# Shaping a minibinder against a CdiI immunity protein

The target is a CdiI immunity protein domain-containing protein from Paenibacillus, possibly just one domain of it.

Target sequence: MFREFSHEDRVIFEVKAEDYNYEQIIQAIDYICPDEYSEAEITSYYECLNFTKDQIEVNFSHVFGSPELYQFELFPYGSHSVENLSQLRVWLQVMEQYLKQLK

Starting 94-residue minibinder: MLRIRRIDDRTFRIYNADGEALVQVMRRDNGRWLMRAANPRALAETLPITKLDLRRGRLFIRDADTGEVRAAIDLDEDDDAYRDVLGDVFEVIQ

Here is the predicted structure of the unmutated complex.
Amino acid sequence: MFREFSHEDRVIFEVKAEDYNYEQIIQAIDYICPDEYSEAEITSYYECLNFTKDQIEVNFSHVFGSPELYQFELFPYGSHSVENLSQLRVWLQVMEQYLKQLK
Amino acid sequence: MLRIRRIDDRTFRIYNADGEALVQVMRRDNGRWLMRAANPRALAETLPITKLDLRRGRLFIRDADTGEVRAAIDLDEDDDAYRDVLGDVFEVIQ
Repeated sequence: MFREFSHEDRVIFEVKAEDYNYEQIIQAIDYICPDEYSEAEITSYYECLNFTKDQIEVNFSHVFGSPELYQFELFPYGSHSVENLSQLRVWLQVMEQYLKQLK
Repeated sequence: MLRIRRIDDRTFRIYNADGEALVQVMRRDNGRWLMRAANPRALAETLPITKLDLRRGRLFIRDADTGEVRAAIDLDEDDDAYRDVLGDVFEVIQ
């Protein structure tokens, strides 16, 4: 399960990159059938990909550093409804079951 | 100086002055574009901010300090027209 934590008004779900590689995470995102990929960004600190599903936009980030992290968060950054956060939790549970089957 | 190079119809790379690949954009077999840092360890403090608008198929390279768009590439069209309009800080090699 992705570890959930809050920082200010943001709720972030993360996992250390040691268990899965980036391609496996992308396969898991595609497994939940997002409607589209909307944008991507690279900086010196991270690479990220936004996707939309059912009018909810999700940011997936690969954070460079120690520890190296994969993070999921509702987009735009900040506060979101309980209903949308619950939906993201469901999607992440489905993705985790898929990722476990790849082992 | 950064260089933007079209490798083929499905692949673009951005290189630093030393010839190291920093960013790769590739269209996958499922038709979706994916942008990756090609070598995270080569990412320096002053790497350009690179953004891909996947709805329009456009790649933007911005100055890390100012945020100014320095180059834009249409992944589905002839890149020359976009290079001529948006700037010349980066070299695009086909």

The target's site runs from a helix bearing Tyr22, Glu23, Ile26 and Asp30, through a loop, to strands that include Glu39 to Thr43 and Glu47, with Phe64 in another loop. Every structure and binding verdict here comes from prediction, and none has been measured. Each round edits the binder and is compared with the template, the best design so far.

## Strand 5, helix 1 and their surroundings

What happens when M35L, T50L and L54I are made together?

The trio is predicted to destabilize the complex greatly, and the starting design remains the template. The binder's Met35, on strand 4, lay against the target's Ala40, Glu41 and Ile42, while its Thr50 and Leu54 paired backbones with the target's Ile42 and Ser38. The variant cannot be placed reliably, so the damaging edit is unclear.

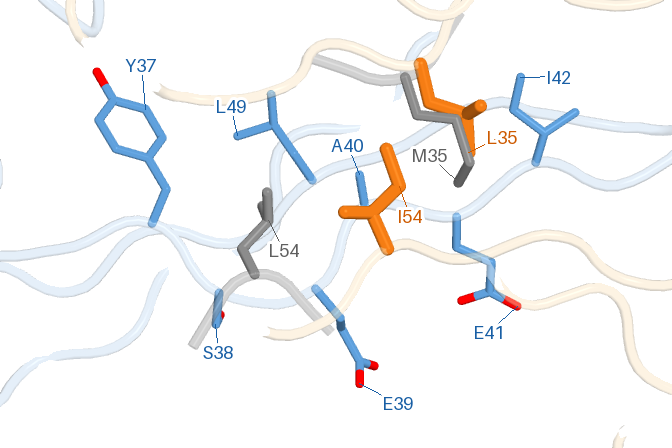
M35L and L54I near target residues Tyr37 to Ile42, with old side chains gray, new ones orange and the target's residues blue. Each close-up shows one of several predicted models, with close polar atoms joined by dashes; the text goes by what most predictions agree on, which may be fewer bonds.

How do A44Q and D53T fare?

This pair is superior by the score and enters the template. On strand 5, Asp53 only grazed the target's Ser38, whereas threonine rests against the target's Glu41. Removing a negative charge beside an acidic strand plausibly helps, as may threonine's preference for strands. The binder's Gln44, in helix 1, makes only glancing contact, though neither edit is tested alone.

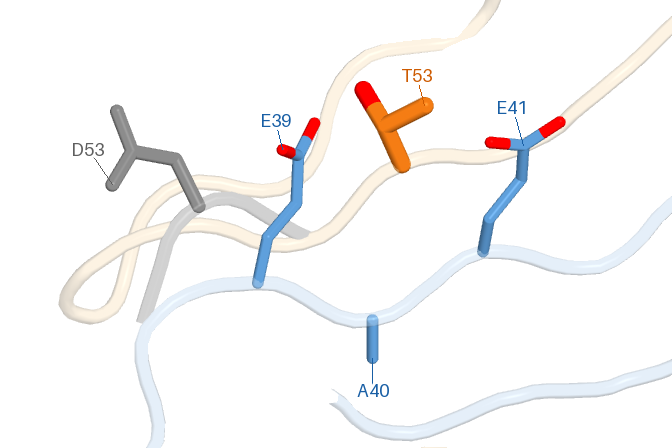
D53T beside the target's Glu39, Ala40 and Glu41, with the old binder laid onto the new pose.

What comes of P40V, P48R and L86N?

The modelled interaction gets stronger, and all three are carried forward. The binder's Val40, in helix 1, covers the target's Phe64 as proline did, while its loop residues Arg48 and Asn86 make no lasting contact. Its Gln44 now settles against the target's Ser44 and hydrogen-bonds to that backbone, so the benefit may be indirect.

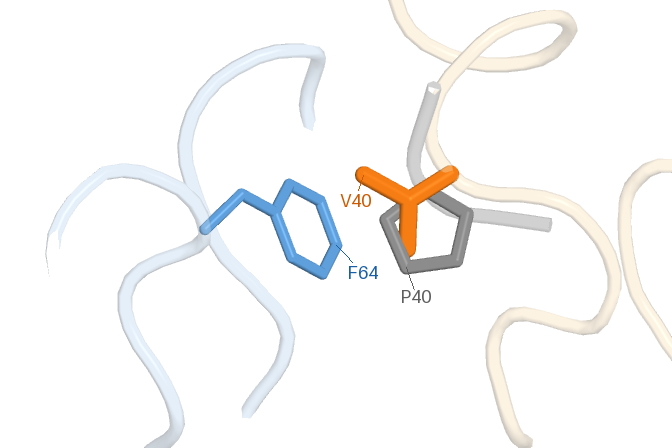
P40V next to the target's Phe64.

## Strand 4 and its neighbours

What do N30D, R36W and L54K do?

They are far inferior by the score and are dropped. The binder's Asn30, in a loop, hydrogen-bonded to the target's Asp30, where an aspartate could be repelled. Its Arg36 lay against the target's Tyr22 and formed a salt bridge with Glu47, which tryptophan cannot do. Lysine also replaces a hydrophobic residue on strand 5. With no dependable pose, these remain possible explanations.

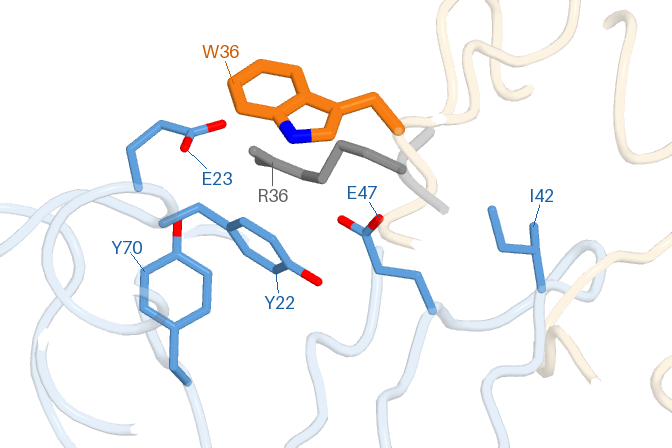
R36W near the target's Tyr22 and Glu47, with the variant laid onto the earlier design's pose.

How does the complex respond to R36I, A37D and L47V?

The modelled interaction gets much weaker, so the template stands. The binder's Ile36 retains neither of arginine's contacts. Its Ala37 had a backbone hydrogen bond to the target's Glu47 and touched Phe64, whereas aspartate ends up near the like-charged Glu23. Its loop position 47 stays peripheral. Losing a positive charge while adding a negative one probably suits this acidic surface poorly.

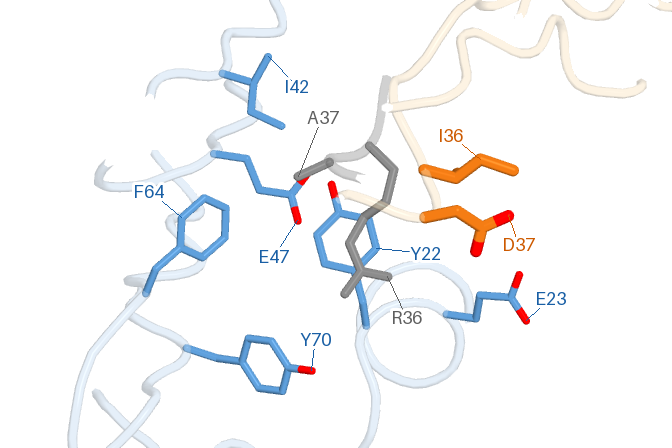
R36I and A37D among the target's Tyr22, Glu23, Glu47 and Phe64.

## Along the strand pairing and the target's loop

What is the effect of L54I with D76L?

The two are predicted to stabilize the complex and join the template. The binder's Ile54 keeps leucine's backbone hydrogen bond to the target's Ala40 and adds side-chain contact there, perhaps because a beta-branched residue suits the strand. Its Leu76 lies off the interface. Its Arg32 and Leu34 both reach the target's Leu49, although other loop contacts go. The credit cannot be divided, but L54I alone seems unlikely to explain the first round's result.

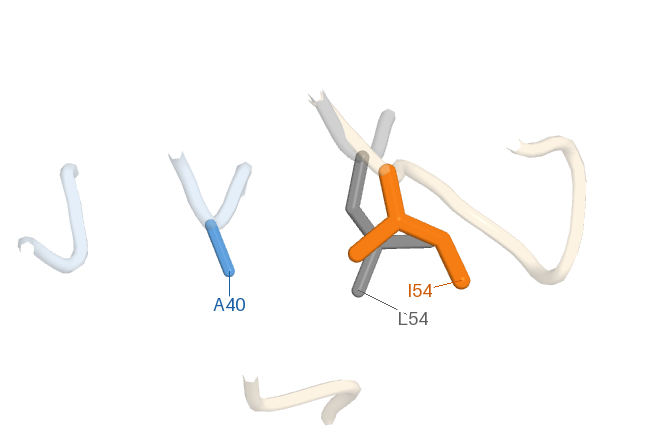
L54I beside the target's Ala40.

Where do Q44R and R56G lead?

The result is far inferior by the score, and neither is kept. The binder's Arg44 still meets the target's Ser44 but lacks glutamine's hydrogen bond. Glycine at loop position 56 gives up arginine's contact with the target's Tyr37 and may loosen the loop. The salt bridge from the binder's Arg28 to the target's Glu23 also disappears.

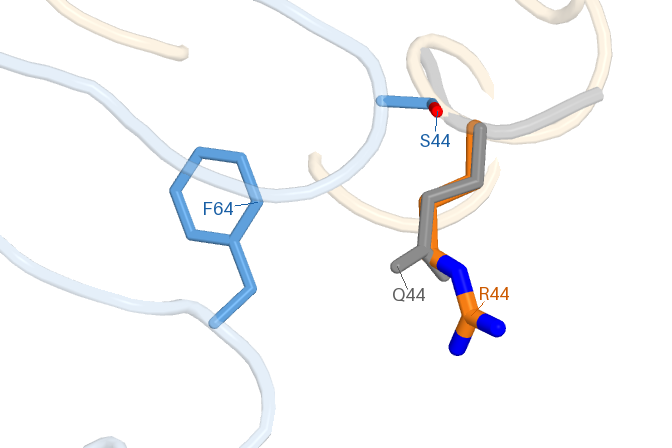
Q44R near the target's Ser44 and Phe64.

What about R32Y and R62Y?

A large destabilization is predicted, leaving the template unchanged. The binder's Arg32, on strand 4, formed a salt bridge with the target's Asp30, hydrogen-bonded to Ser38 and the backbones of Cys33 and Asp35, and touched Leu49. Tyrosine merely leans on the target's Glu36 and Tyr37. The binder's Arg62, on strand 6, had only a faint contact to lose, making the broken polar network the likelier cause.

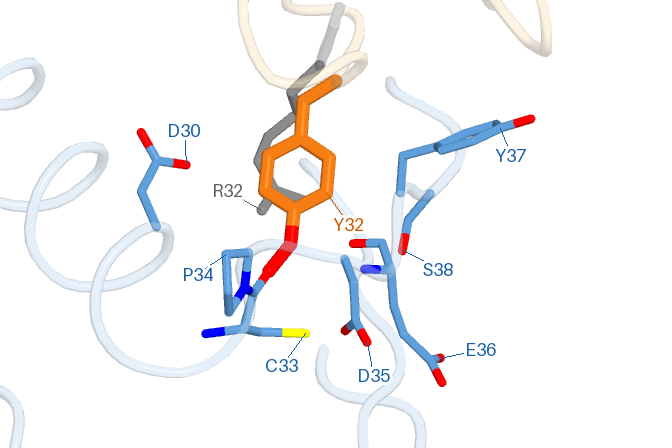
R32Y beside the target's Asp30 and its loop from Cys33 to Ser38.

What follows from L52V and R62N?

The modelled interaction weakens sharply, and the pair is set aside. On strand 5, Val52 preserves the backbone bond to the target's Ile42 but loses leucine's side-chain contact, presumably being too short. The binder's Asn62 no longer brushes the target's Glu39. Since both variants lacking Arg62 fare badly, its charge may matter more than that light touch suggests.

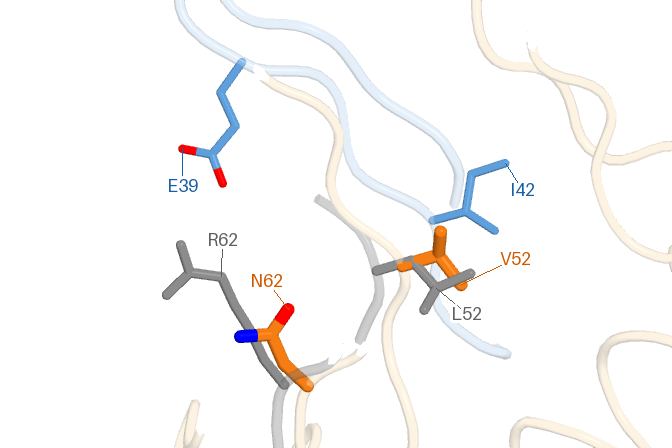
L52V and R62N with the target's Ile42 and Glu39.

How do V23I and R32M compare with the template?

They are inferior by the score and are not retained. On strand 3, Ile23 touches the target's Ile42 as valine did, though the binder's Leu52 loses its side-chain contact there. The binder's Met32 lies against the target's Ile26, Tyr37 and Leu49 but makes none of arginine's polar bonds. Hydrophobic contact seems only a partial substitute.

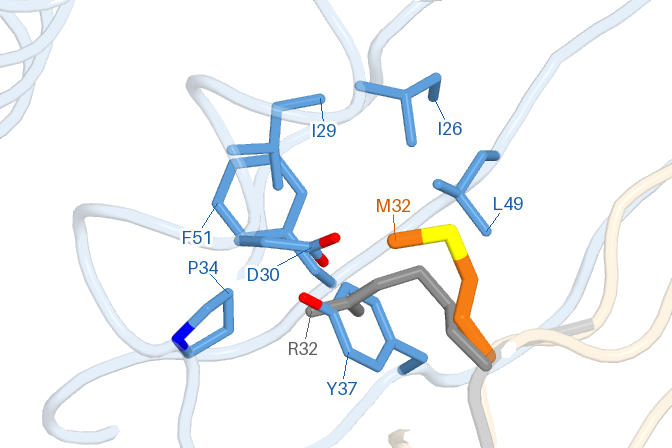
R32M among the target's Ile26, Asp30, Tyr37 and Leu49.

## Around the target's Ile42 and Glu47

What do M35T, R36K and L43S bring?

They are predicted to destabilize the complex severely and are discarded. The binder's Met35 and its helix residue Leu43 both touched the target's Ile42, which smaller polar residues would probably cover less well. Lysine keeps the charge at binder position 36 but has less reach than arginine. The variant's placement is too uncertain to check either idea.

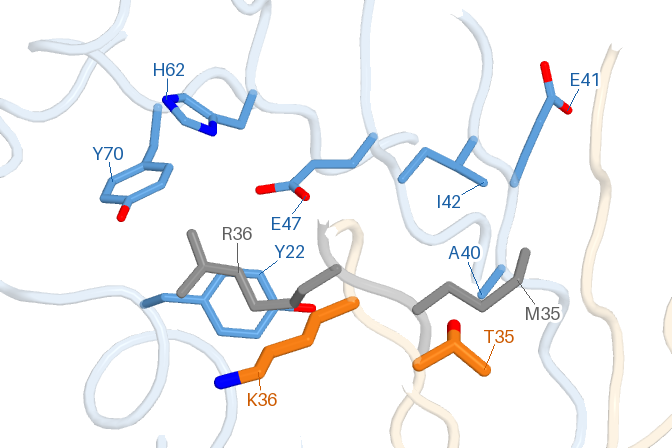
M35T and R36K near the target's Tyr22, Ile42 and Glu47, with the variant laid onto the earlier design's pose.

How does W33F do alongside L52K?

The design scores as far inferior, so the template holds. The binder's Trp33, on strand 4, only skimmed the target but may support the binder's own fold. L52K puts a charge where leucine met the target's hydrophobic Ile42. Either could be costly, and no trustworthy arrangement emerges to distinguish them.

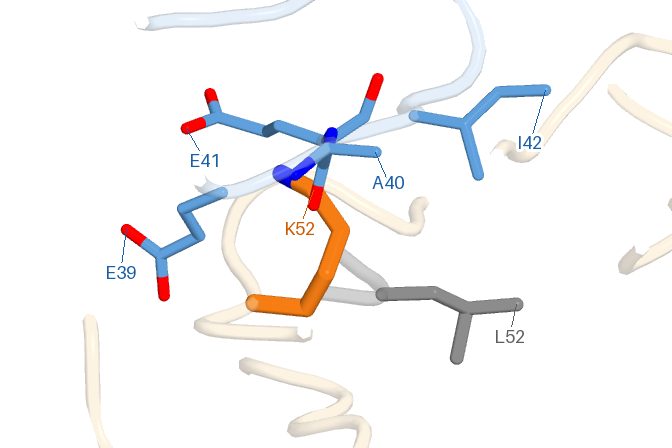
L52K by target residues Glu39 to Ile42, with the variant laid onto the earlier design's pose.

What happens with M35K and R36E?

The modelled interaction gets far weaker, and both edits are rejected. Lysine brings a charge to methionine's place against the target's Ala40 to Ile42, while glutamate reverses the charge that paired with the target's Glu47. A buried charge and repulsion are plausible causes, but the pose is unresolved.

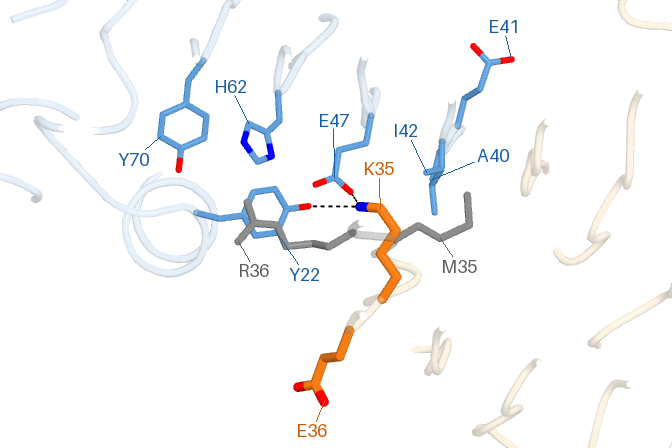
M35K and R36E near the target's Tyr22, Ala40 to Ile42, and Glu47.

What is the outcome of T50L and T53S?

A major loss of stability is predicted, and the template stays. The binder's Thr50 hardly met the target, while its Thr53 lay against the target's Glu39 and Glu41. Both edits remove beta branching, which may unsettle strand 5. As in the first round, which also included T50L, no reliable binding mode appears.

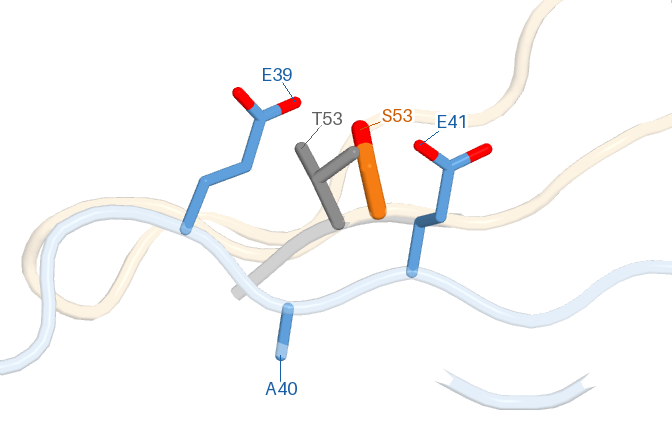
T53S beside the target's Glu39, Ala40 and Glu41.

## The target's helix and the arginines facing it

How do R28K and R36D turn out?

By the score they are greatly inferior, and neither is adopted. The binder's Arg28, on strand 3, bridged the target's Glu23 and Asp30 while lying on Ile26, a span that lysine's single amino group may not manage. Aspartate at binder position 36 could repel the target's Glu47. The model offers no firm pose to confirm this.

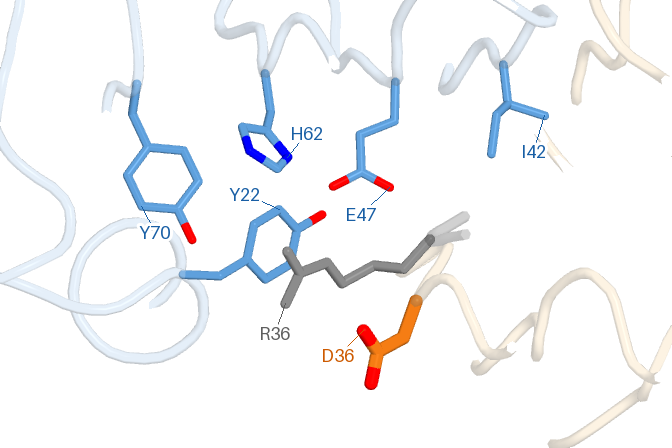
R36D near the target's Tyr22 and Glu47, with the variant laid onto the earlier design's pose.

What results from R36W and I54F?

The modelled interaction gets weaker, so the template is retained. The binder's Trp36 touches the target's Tyr22 but forfeits the Glu47 salt bridge. Its Phe54 keeps the backbone bond to the target's Ala40 without isoleucine's side-chain fit. The milder setback suggests that N30D or L54K added to the earlier loss with R36W.

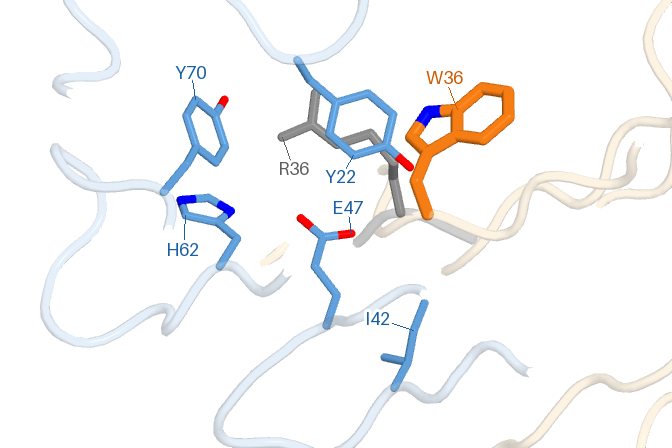
R36W among the target's Tyr22, Ile42 and Glu47.

What do R32K, R36Y and L52Y amount to?

Together they are predicted to destabilize the complex markedly and are left behind. The binder's Lys32 touches only the target's Tyr37, suggesting that charge alone cannot replace arginine's network. Its Tyr36 meets the target's Tyr22 without bridging to Glu47. Its Tyr52 preserves both of leucine's contacts with the target's Ile42, so the arginine losses look more important.

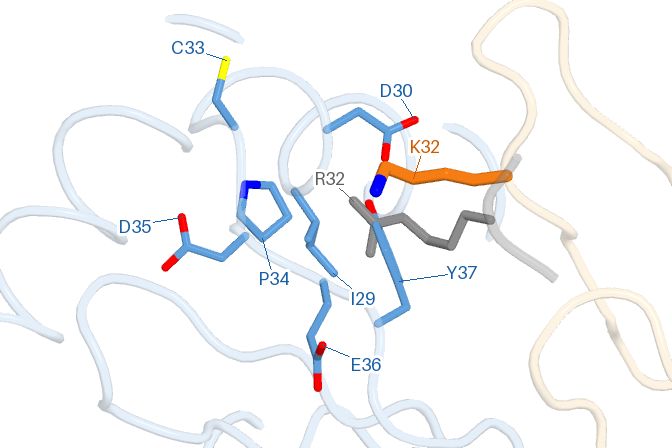
R32K beside the target's Asp30 and its loop from Cys33 to Tyr37.

How does R36Y fare with L47V?

This combination is far inferior by the score and is not carried forward. The binder's Val47 brushes the target's Ser44 as leucine did. Tyrosine again keeps the contact with the target's Tyr22 but not the salt bridge, and the binder's Arg28 loses the target's Glu23. The missing charge pairs are the likelier explanation.

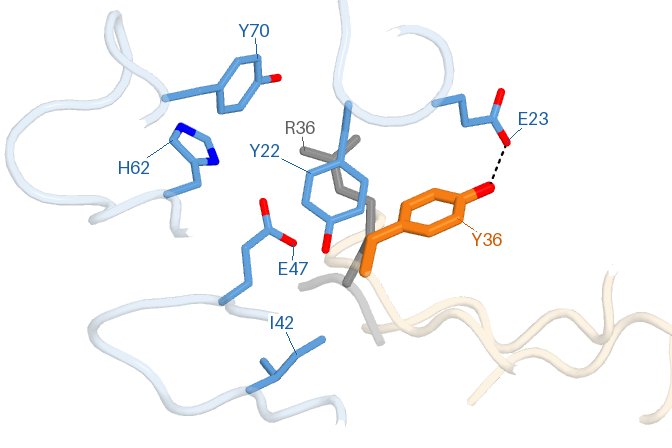
R36Y among the target's Tyr22, Glu23 and Glu47.

What do R36L and R56E do to the complex?

The modelled interaction becomes much weaker, and the template is unchanged. The binder's Leu36 touches the target's Tyr22 but cannot pair with Glu47, and its Glu56 abandons the target's Tyr37. Salt bridges from its Arg28 to the target's Glu23 and its Arg32 to the target's Asp30 also vanish, despite a new one from its Arg62 to the target's Glu39. A more negative binder probably matches this site less well.

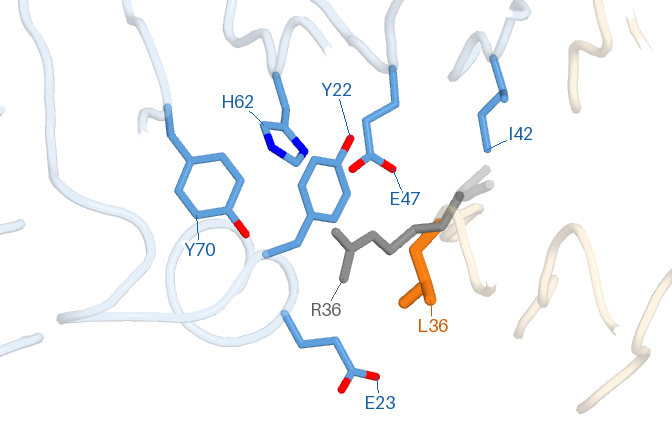
R36L near the target's Tyr22, Glu23 and Glu47.

## The whole interface

The best design is the template from round 6, carrying P40V, A44Q, P48R, D53T, L54I, D76L and L86N. It is far superior to the start by the score, and its interface is predicted with confidence.

Final sequence: MLRIRRIDDRTFRIYNADGEALVQVMRRDNGRWLMRAANVRALQETLRITKLTIRRGRLFIRDADTGEVRAAIDLLEDDDAYRDVNGDVFEVIQ

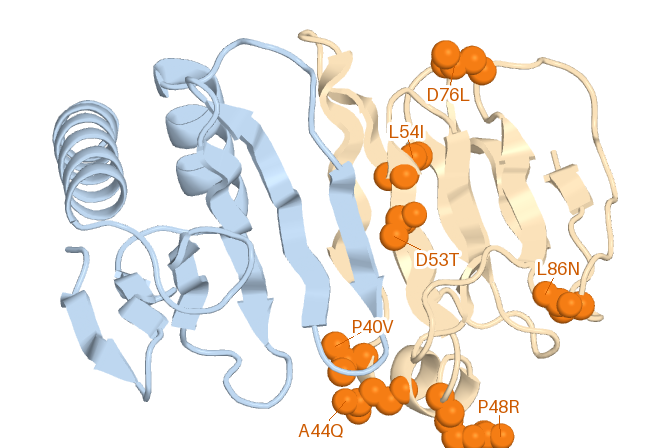
The final complex, with the target pale blue, the binder pale orange and side chains that differ from the start as orange spheres.

What does this target want from a binder?

The predictions favor arginines facing its acidic residues: binder position 28 for the target's Glu23 and Asp30, position 32 for Asp30 and the following loop, and position 36 for Tyr22 and Glu47. Every variant replacing one scores worse, even with lysine, although each also carries other edits.

They also favor a strand paired with the target's Ala40 to Ile42, with leucine at binder position 52, threonine at 53 and isoleucine at 54. Hydrophobic side chains at binder positions 23, 35 and 43 help cover the target's Ile42. At the edges, the binder's Ala37 and Val40 meet the target's Phe64, its Gln44 bonds to Ser44, and its Arg56 rests on Tyr37.

The changes the predictions disfavor are new acidic residues facing the site, exchanges of these arginines for hydrophobic or aromatic groups, and shorter or charged side chains around the target's Ile42.